The Tail Collar domain protein from Pseudomonadota poses a mixed problem for a binder: a helical face where nonpolar side chains sit among amides, edged by loops that offer glutamine, tyrosine and a single positive charge. A binder has to cover the nonpolar patches without stranding the polar groups between them. The binder here is a nanobody of 118 residues, altered by one to three changes at a time, each variant being compared with the best design so far, the reference. Everything is computed, structures and outcomes alike: the verdicts come from a model's scoring of the interface, not from measurement.

Target sequence: MDPILGMIALFSFPFQMEGWAPCDGRLLPIMQYQALYSLMGTTYGGDGQSTFGIPKMAAPAQGMSYQIALNGVYPQRA
Starting nanobody: QVQLVESGGGLVQPGGSLRLSCVASGFTSSNAIMNWFRQAPGKEREFVAGVILSSSYTYYADSVKGRFTVSRDDAKNTVYLQMNSLKPEDTGVYYCKRFDLSTGSSLWGQGTQVTVSS

Structure prediction before any mutation:
């Protein structure tokens, strides 16, 4: 099952999955993540020229992680 | 053979306007993003503006919002960048880039020079 690009899910493990990133507020380069940037803009930070941010979300329990899909099916706008 | 060809660059005074064109040829799908980037001498390429071809949704860098507008002519497979109220800091080589949303592949155009100087 392919994720939807930019979906956020809670996982019962703390390690980073391939193709996902922890929701820790990090900045990502626009040139590498153009499709994700087109969805999120600078809503979660970044300069909107070279970088943009992802959400910062504390896990609800130790050993869990929120992660955002960096790849996946592009969600169409209504 | 796929390609992107930019045109419309030139020398303009501050406050002036230019319209850039990016003609796309050889592509079989419209499931893509068309972006404009620019590069000043000695700097990295930076995002300027984009359009999602499936929805015509446009988005802009903060530094160009309200001055630049992206538009399209699908019959000509062309994306435009209308640049108004140009400033010296807009000087650089402007590139269009196509990112295929189905395959993840991308392609750059050759670039067109924009110089804003009195």
């Amino acid at each position: 099952m392919d994720p939807i690009l930019g979906m956020i899910a809670l996982f019962s493990f703390p390690f980073q999955m391939e193709g996902w990133a922890p929701c820790d507020g990090r900045l990502l380069p626009i040139m590498q993540y153009q499709a994700l940037y087109s969805l999120m803009g600078t809503t979660y930070g970044g300069d909107g020229q070279s970088t943009f941010g992802i959400p910062k979300m504390a896990a609800p329990a130790q050993g869990m992680s929120y992660q955002i899909a960096l790849n996946g099916v592009y969600p169409q706008r209504a | 053979q796929v390609q992107l060809v930019e045109s419309g660059g030139g020398l303009v005074q501050p406050g002036g306007s230019l319209r850039l064109s990016c003609v796309a040829s050889g592509f079989t799908s419209s499931n893509a993003i068309m972006n404009w980037f620019r590069q000043a001498p000695g700097k990295e390429r930076e995002f300027v503006a984009g359009v999602i071809l499936s929805s015509s949704y446009t988005y802009y860098a903060d530094s160009v919002k309200g001055r630049f507008t992206v538009s399209r002519d699908d019959a000509k497979n062309t994306v435009y960048l209308q640049m108004n109220s140009l400033k010296p800091e807009d000087t650089g080589v402007y590139y269009c880039k196509r990112f295929d949303l189905s395959t993840g592949s991308s392609l750059w155009g050759q670039g067109t020079q924009v110089t804003v100087s009195s």

Numbering runs sequentially along each chain and follows no antibody scheme. On the target, the helices contribute I30, M31, Q34, A35, Y37 and S38, and the loops G48, Q49, S50, Y74, Q76 and R77. The nanobody's framework supplies much of the starting contact: F37, R45, F47 and W108 cover I30, M31 and their neighbors, while E46 and S63 hydrogen-bond to Q49. In CDR1, I33 rests against A35. In CDR2, I52 touches S38 and Y74, S54 hydrogen-bonds to Q76, Y57 lies against R77, and Y59 meets Y37 and S38. In CDR3, K97 hydrogen-bonds to Q34, F99 covers A35, and L101 covers Y74.

For binding to the target, S106N is predicted to be neutral. S106, late in CDR3, has no steady target contact, and N106 gains only a slight one with the target's Q34. One polar side chain replaces another at the margin, which probably explains the small effect. The starting design remains the reference.

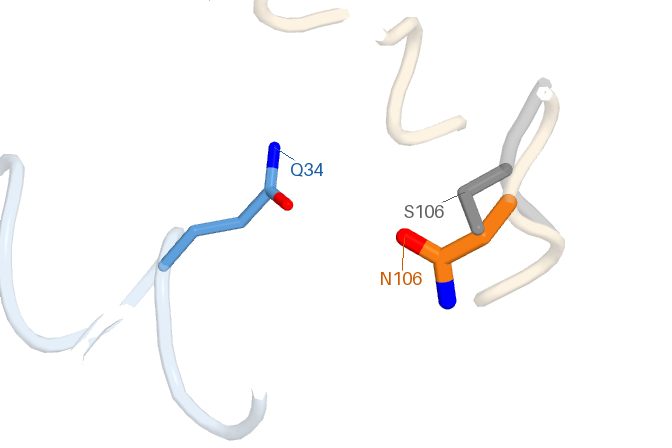
Close-up of S106N beside the target's Q34, with the old side chain in gray, the new one in orange and the target in blue. In every panel, a dashed line is a polar contact in that particular model; only those that persist from model to model count as bonds in the text.

It is I52V/S55F/Y57S that is being evaluated, and the resulting binder is predicted to be a far looser binder of the target than the reference. All three residues are in CDR2: I52 touches S38 and Y74, S55 grazes R77, and Y57 lies against R77. The model finds no reliable placement for the variant, so its new contacts can't be read. Losing the aromatic ring at 57 may contribute, but the changes are not separated. The reference stays.

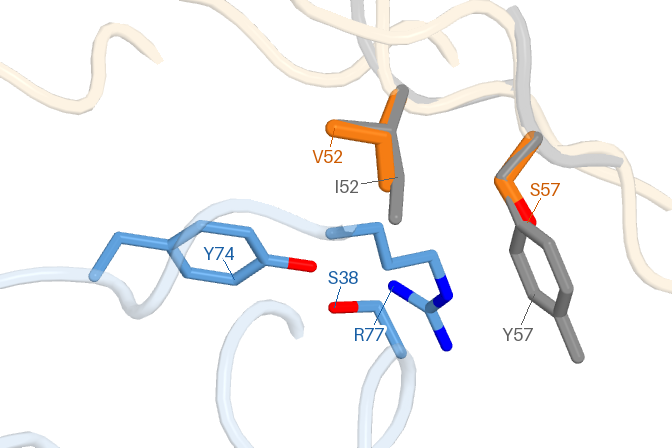
I52V and Y57S, laid onto the earlier design's pose, near the target's S38, Y74 and R77.

S54I/Y59N/L101N appears to impair predicted binding to the target severely. In the reference, S54 hydrogen-bonds to Q76, Y59 covers Y37 and S38, and L101 in CDR3 covers Y74. The variant has no trustworthy pose. It puts a nonpolar side chain where a polar one met Q76, and polar ones where larger, less polar ones made contact, a likely mismatch on all three counts. The reference is unchanged.

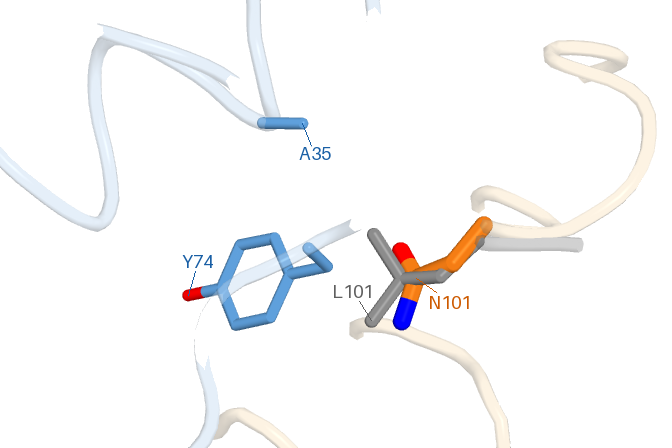
L101N, laid onto the earlier design's pose, near the target's A35 and Y74.

For binding to the target, I33L/F99I/L101I is predicted to be strongly detrimental. I33 and F99 both rest against A35, and L101 against Y74. Every replacement is still nonpolar, so the trouble is more likely one of size and shape than of polarity. The predicted complex is too uncertain to show which change matters, and the reference stays.

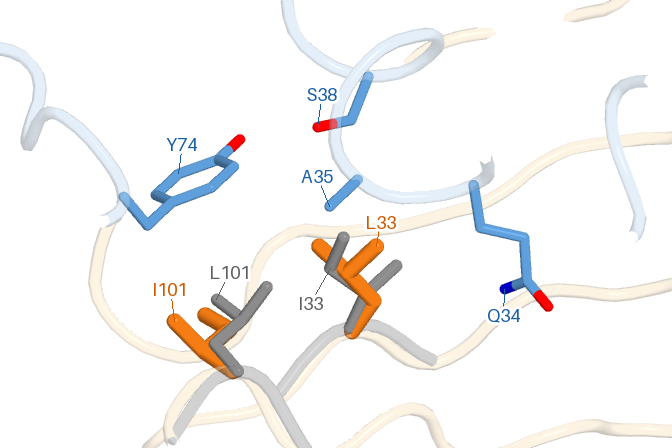
I33L and L101I, laid onto the earlier design's pose, near the target's Q34, A35, S38 and Y74.

It is N35L/I52F/L101V that is being evaluated, and the resulting binder is predicted to be a much looser binder of the target than the reference. N35, in CDR1, lightly touches Q34; I52 meets S38 and Y74; L101 covers Y74. N35L places a nonpolar side chain beside an amide, which may be unfavorable, but the other two changes could equally be responsible. The new pose is unreliable, and the reference stands.

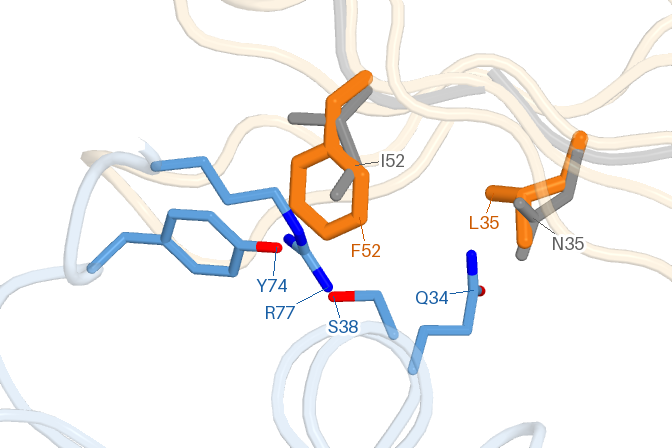
N35L and I52F, laid onto the earlier design's pose, near the target's Q34, S38, Y74 and R77.

S55A/Y57F/L101R appears to impair predicted binding to the target by a large margin. S55 only grazes R77, Y57 lies against the same arginine, and L101 covers Y74. Y57F keeps the ring and loses only the hydroxyl, whereas L101R brings a charge to a nonpolar contact, perhaps the harsher change. With no dependable pose, that remains a guess. The reference does not change.

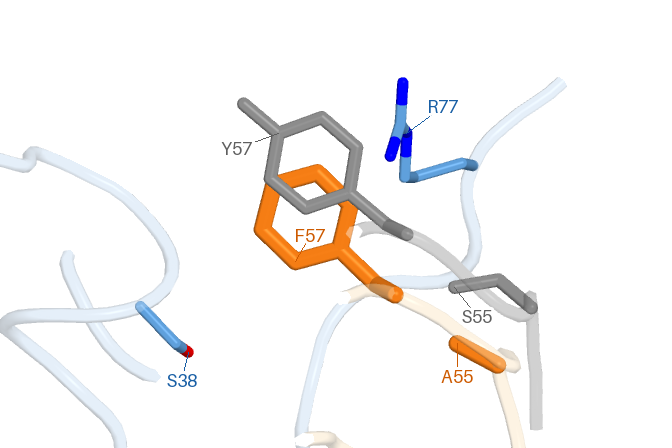
S55A and Y57F near the target's S38 and R77.

For binding to the target, S105T is predicted to be neutral. This CDR3 residue makes no steady contact with the target as serine or as threonine, and the two are similar in polarity, so little difference is to be expected. The reference stays as it was.

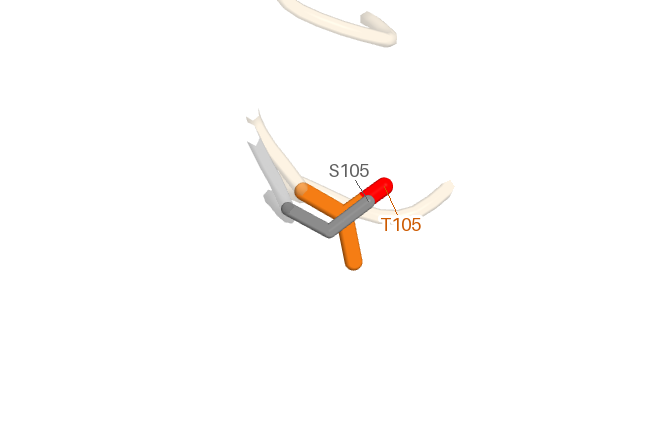
Close-up of S105T, with no target residue near enough to be drawn.

It is L101T that is being evaluated, and the resulting binder is predicted to be a far looser binder of the target than the reference. Here the change stands alone, so the loss belongs to it. L101 covers Y74 from CDR3; threonine is smaller and more polar, and probably a poorer partner for that ring. The model no longer places the binder with confidence. The reference is kept.

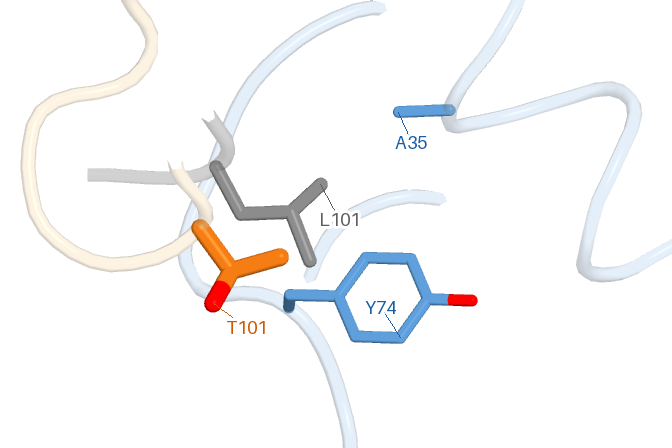
L101T near the target's A35 and Y74.

S54N appears to improve predicted binding to the target. In CDR2, S54 hydrogen-bonds to Q76; N54 is modelled making only a light contact with the same glutamine. The contacts therefore do not explain the gain. What can be said is that the position stays polar opposite a polar residue. The design with N54 becomes the reference.

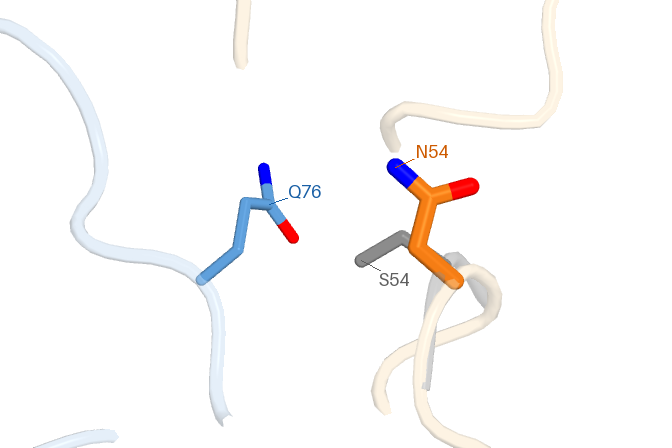
S54N beside the target's Q76.

For binding to the target, L101F is predicted to be strongly detrimental. L101 covers Y74, and although phenylalanine is also nonpolar, the variant has no reliable pose. The larger ring may not fit beside its present neighbors. The reference remains the design with N54.

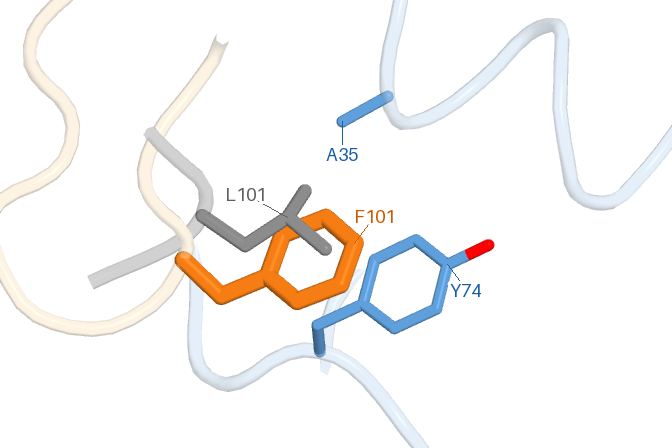
L101F near the target's A35 and Y74.

It is I52V/N54S/Y57S that is being evaluated, and the resulting binder is predicted to be a far looser binder of the target than the reference. The binder settles in a different pose. I52 exchanges S38 and Y74 for slight contact, as V52, with I30, M31 and Q49. S54 has no steady contact, and Y57, which covered R77, becomes an S57 whose side chain hydrogen-bonds to the backbone of Q49. Smaller side chains in CDR2 probably hold the original placement less well. The reference stays.

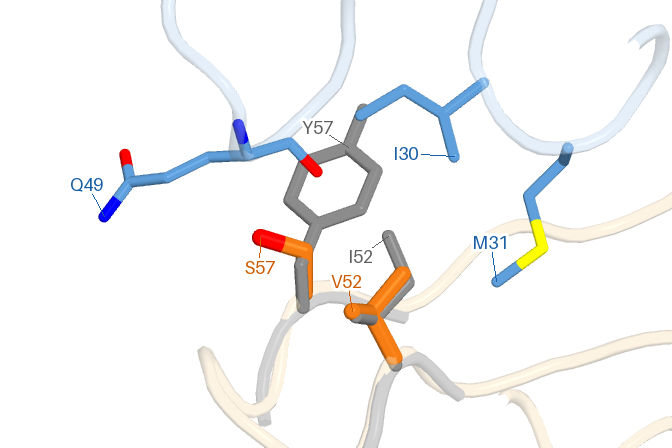
I52V and Y57S in the new pose, with the old binder laid onto it, near the target's I30, M31 and Q49.

K97V appears to improve predicted binding to the target. K97, at the start of CDR3, hydrogen-bonds to Q34 and to the backbone of M31; V97 only skims Q34, while L101 gains contact with A35. Giving up hydrogen bonds looks costly, but removing a charge from an interface with nonpolar surroundings may more than compensate. The reference now carries N54 and V97.

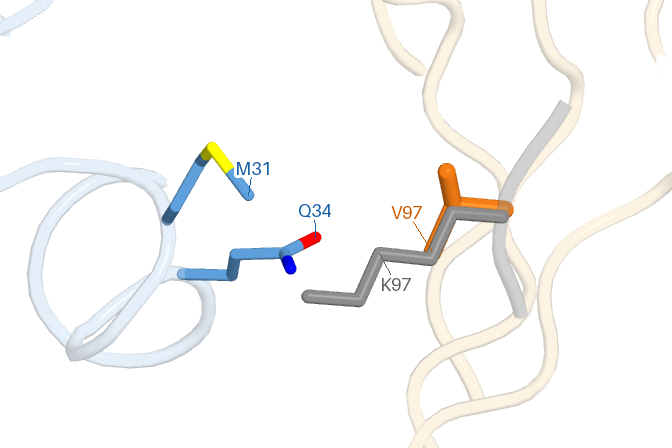
K97V near the target's M31 and Q34.

For binding to the target, Y57V/F99R/L101F is predicted to be strongly detrimental. The pose shifts. V57 only brushes S38 in place of Y57's contact with R77. F99, which covered Q34 and A35, becomes an arginine hydrogen-bonding to the backbone of M31. F101 touches L5, A35 and Y74 and shares a backbone-to-backbone hydrogen bond with G72. New contacts evidently do not rescue the variant; the charge introduced at 99 may hurt, though nothing isolates it. The reference stays.

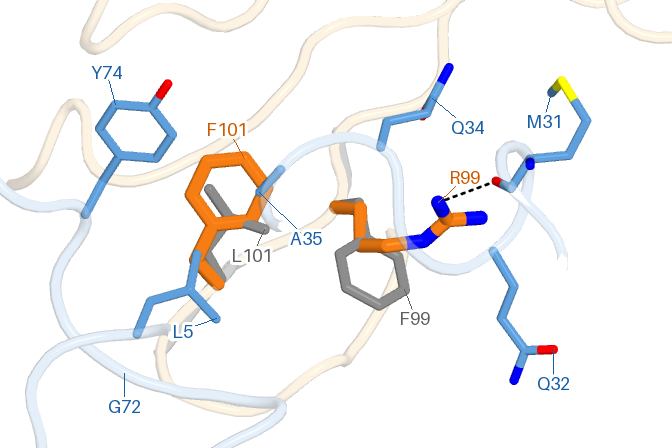
F99R and L101F in the new pose, with the old binder laid onto it, near the target's L5, M31, Q32, Q34, A35, G72 and Y74.

It is S55V/F99L/L101F that is being evaluated, and the resulting binder is predicted to be a far looser binder of the target than the reference. L99 still covers Q34 and A35 as F99 did, but F101 keeps only Y74 of the pair A35 and Y74 that L101 touched. V55 loses the slight contact with R77, and N31 in CDR1 loses its hydrogen bond to Q76. These modest losses do not fully account for so large a drop. The reference is unchanged.

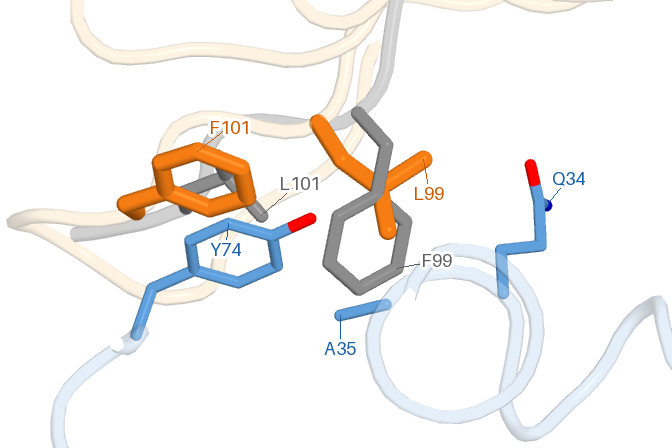
F99L and L101F near the target's Q34, A35 and Y74.

I33L/F99I/L101F appears to improve predicted binding to the target. I33 covered A35, while L33 lightly touches Q34, A35 and S38; I99 keeps Q34 but not A35; F101 holds both A35 and Y74, as L101 did. I52 also loses S38. The contact list thus gives no clear reason for the gain, and it belongs to the three changes together. The reference now carries L33, N54, V97, I99 and F101.

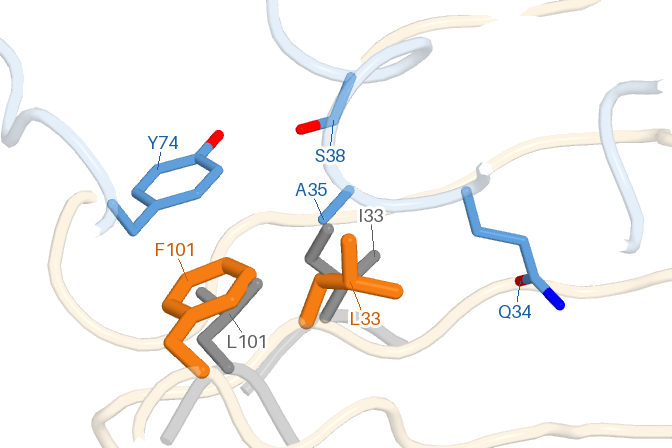
I33L and L101F near the target's Q34, A35, S38 and Y74.

For binding to the target, L33F/I52F/Y57H is predicted to be strongly detrimental. L33 lightly touches Q34, A35 and S38, I52 covers Y74, and Y57 covers R77. Two bulkier rings may crowd the site, but the pose is too uncertain to confirm this or to divide the blame. The reference stays.

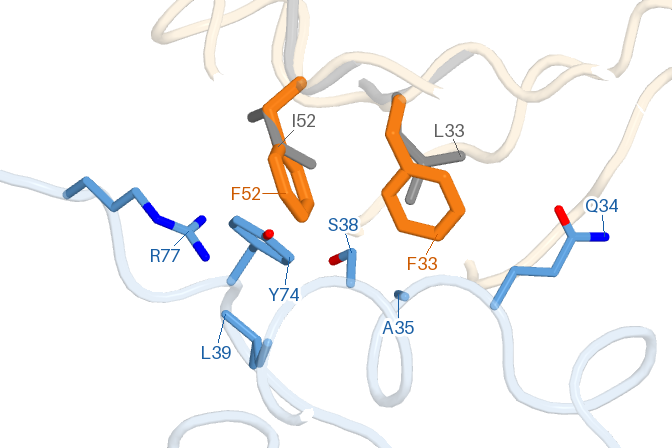
L33F and I52F, laid onto the earlier design's pose, near the target's Q34, A35, S38, L39, Y74 and R77.

It is L33I/N54R/V97K that is being evaluated, and the resulting binder is predicted to be a far looser binder of the target than the reference. N54 now hydrogen-bonds to Q76, and V97 lightly touches Q34. The variant adds two positive charges to an interface whose only charged target residue, R77, is itself positive, a plausible cause. No dependable pose emerges, and the reference holds.

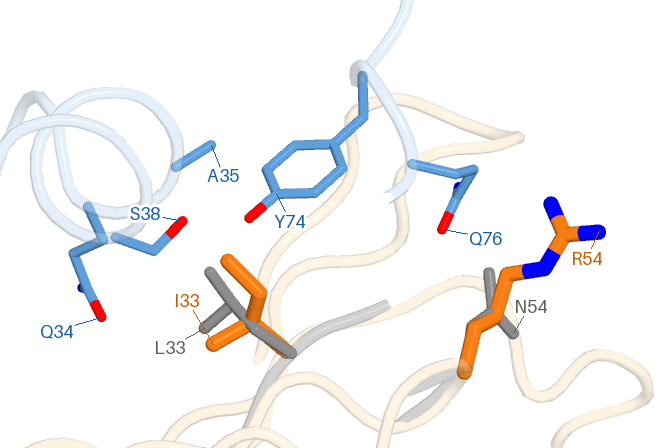
L33I and N54R, laid onto the earlier design's pose, near the target's Q34, A35, S38, Y74 and Q76.

F101G appears to impair predicted binding to the target severely. F101 covers A35 and Y74; G101 retains only a backbone-to-backbone hydrogen bond with Y74. L33 gains contact with Y74 and I52 with S38, but N31 loses its hydrogen bond to Q76. As a single change, this points to the missing side chain, whose nonpolar surface is probably not replaced. The reference stays.

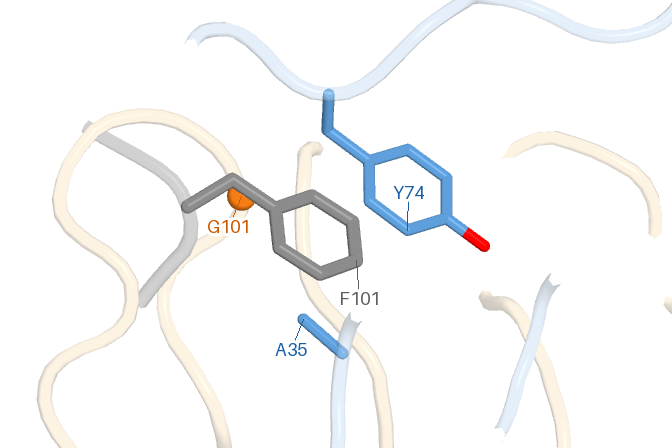
F101G near the target's A35 and Y74.

For binding to the target, Y57V is predicted to be detrimental, a plain loss rather than a large one. Y57 covers R77, whereas V57 only skims it, even as I52 regains S38. The smaller, non-aromatic side chain probably covers the arginine less well. The reference is not replaced.

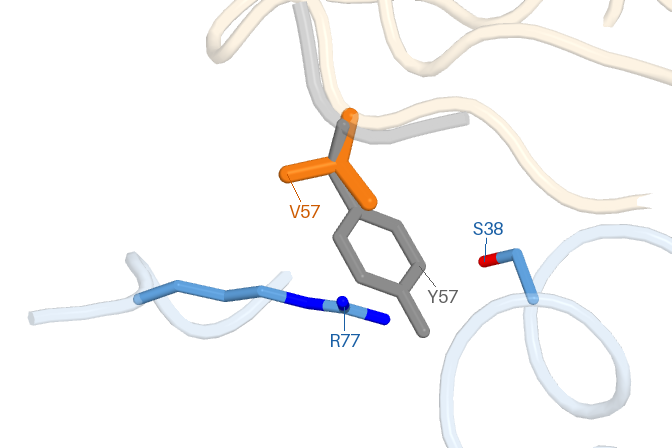
Y57V near the target's S38 and R77.

The best design overall is therefore the one carrying I33L, S54N, K97V, F99I and L101F, predicted to bind far better than the start.

Final nanobody: QVQLVESGGGLVQPGGSLRLSCVASGFTSSNALMNWFRQAPGKEREFVAGVILNSSYTYYADSVKGRFTVSRDDAKNTVYLQMNSLKPEDTGVYYCVRIDFSTGSSLWGQGTQVTVSS

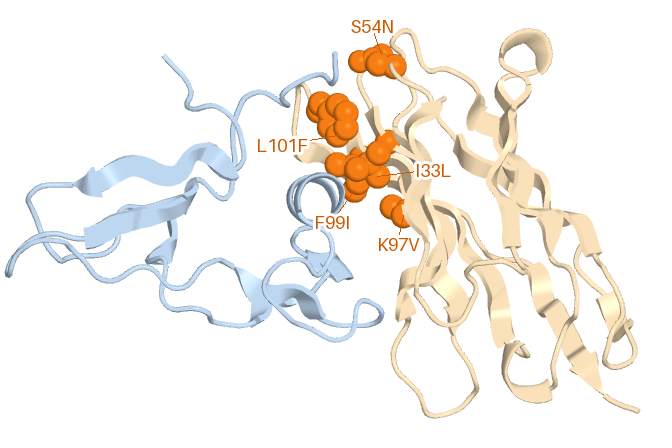
The whole final complex, with the target in pale blue, the binder in pale orange and the side chains that differ from the start as orange spheres.

For this target, the predictions favor a substantial nonpolar side chain at 101, against A35 and Y74. Threonine and glycine each fail there alone. Leucine serves the earlier designs; phenylalanine fails alone but succeeds alongside L33 and I99, so 33, 99 and 101 are best chosen together. Position 57 favors tyrosine over valine against R77; whether its hydroxyl matters is unresolved. At 54, asparagine is preferred to serine opposite Q76, while isoleucine and arginine appear only in failing combinations. At 97, uncharged valine is preferred to lysine beside Q34.

Positions 35, 52 and 59 touch the target, but their changes come only in losing groups, so keeping N35, I52 and Y59 is the cautious choice, not a proven need. The framework contacts of F37, R45, E46, F47 and W108 with the I30, M31 and Q49 region persist in the final design and are never tested by change. Positions 105 and 106 tolerate the small polar swaps tried. The predictions advise most clearly against shrinking residue 101, and more tentatively against adding positive charge around the CDR contacts.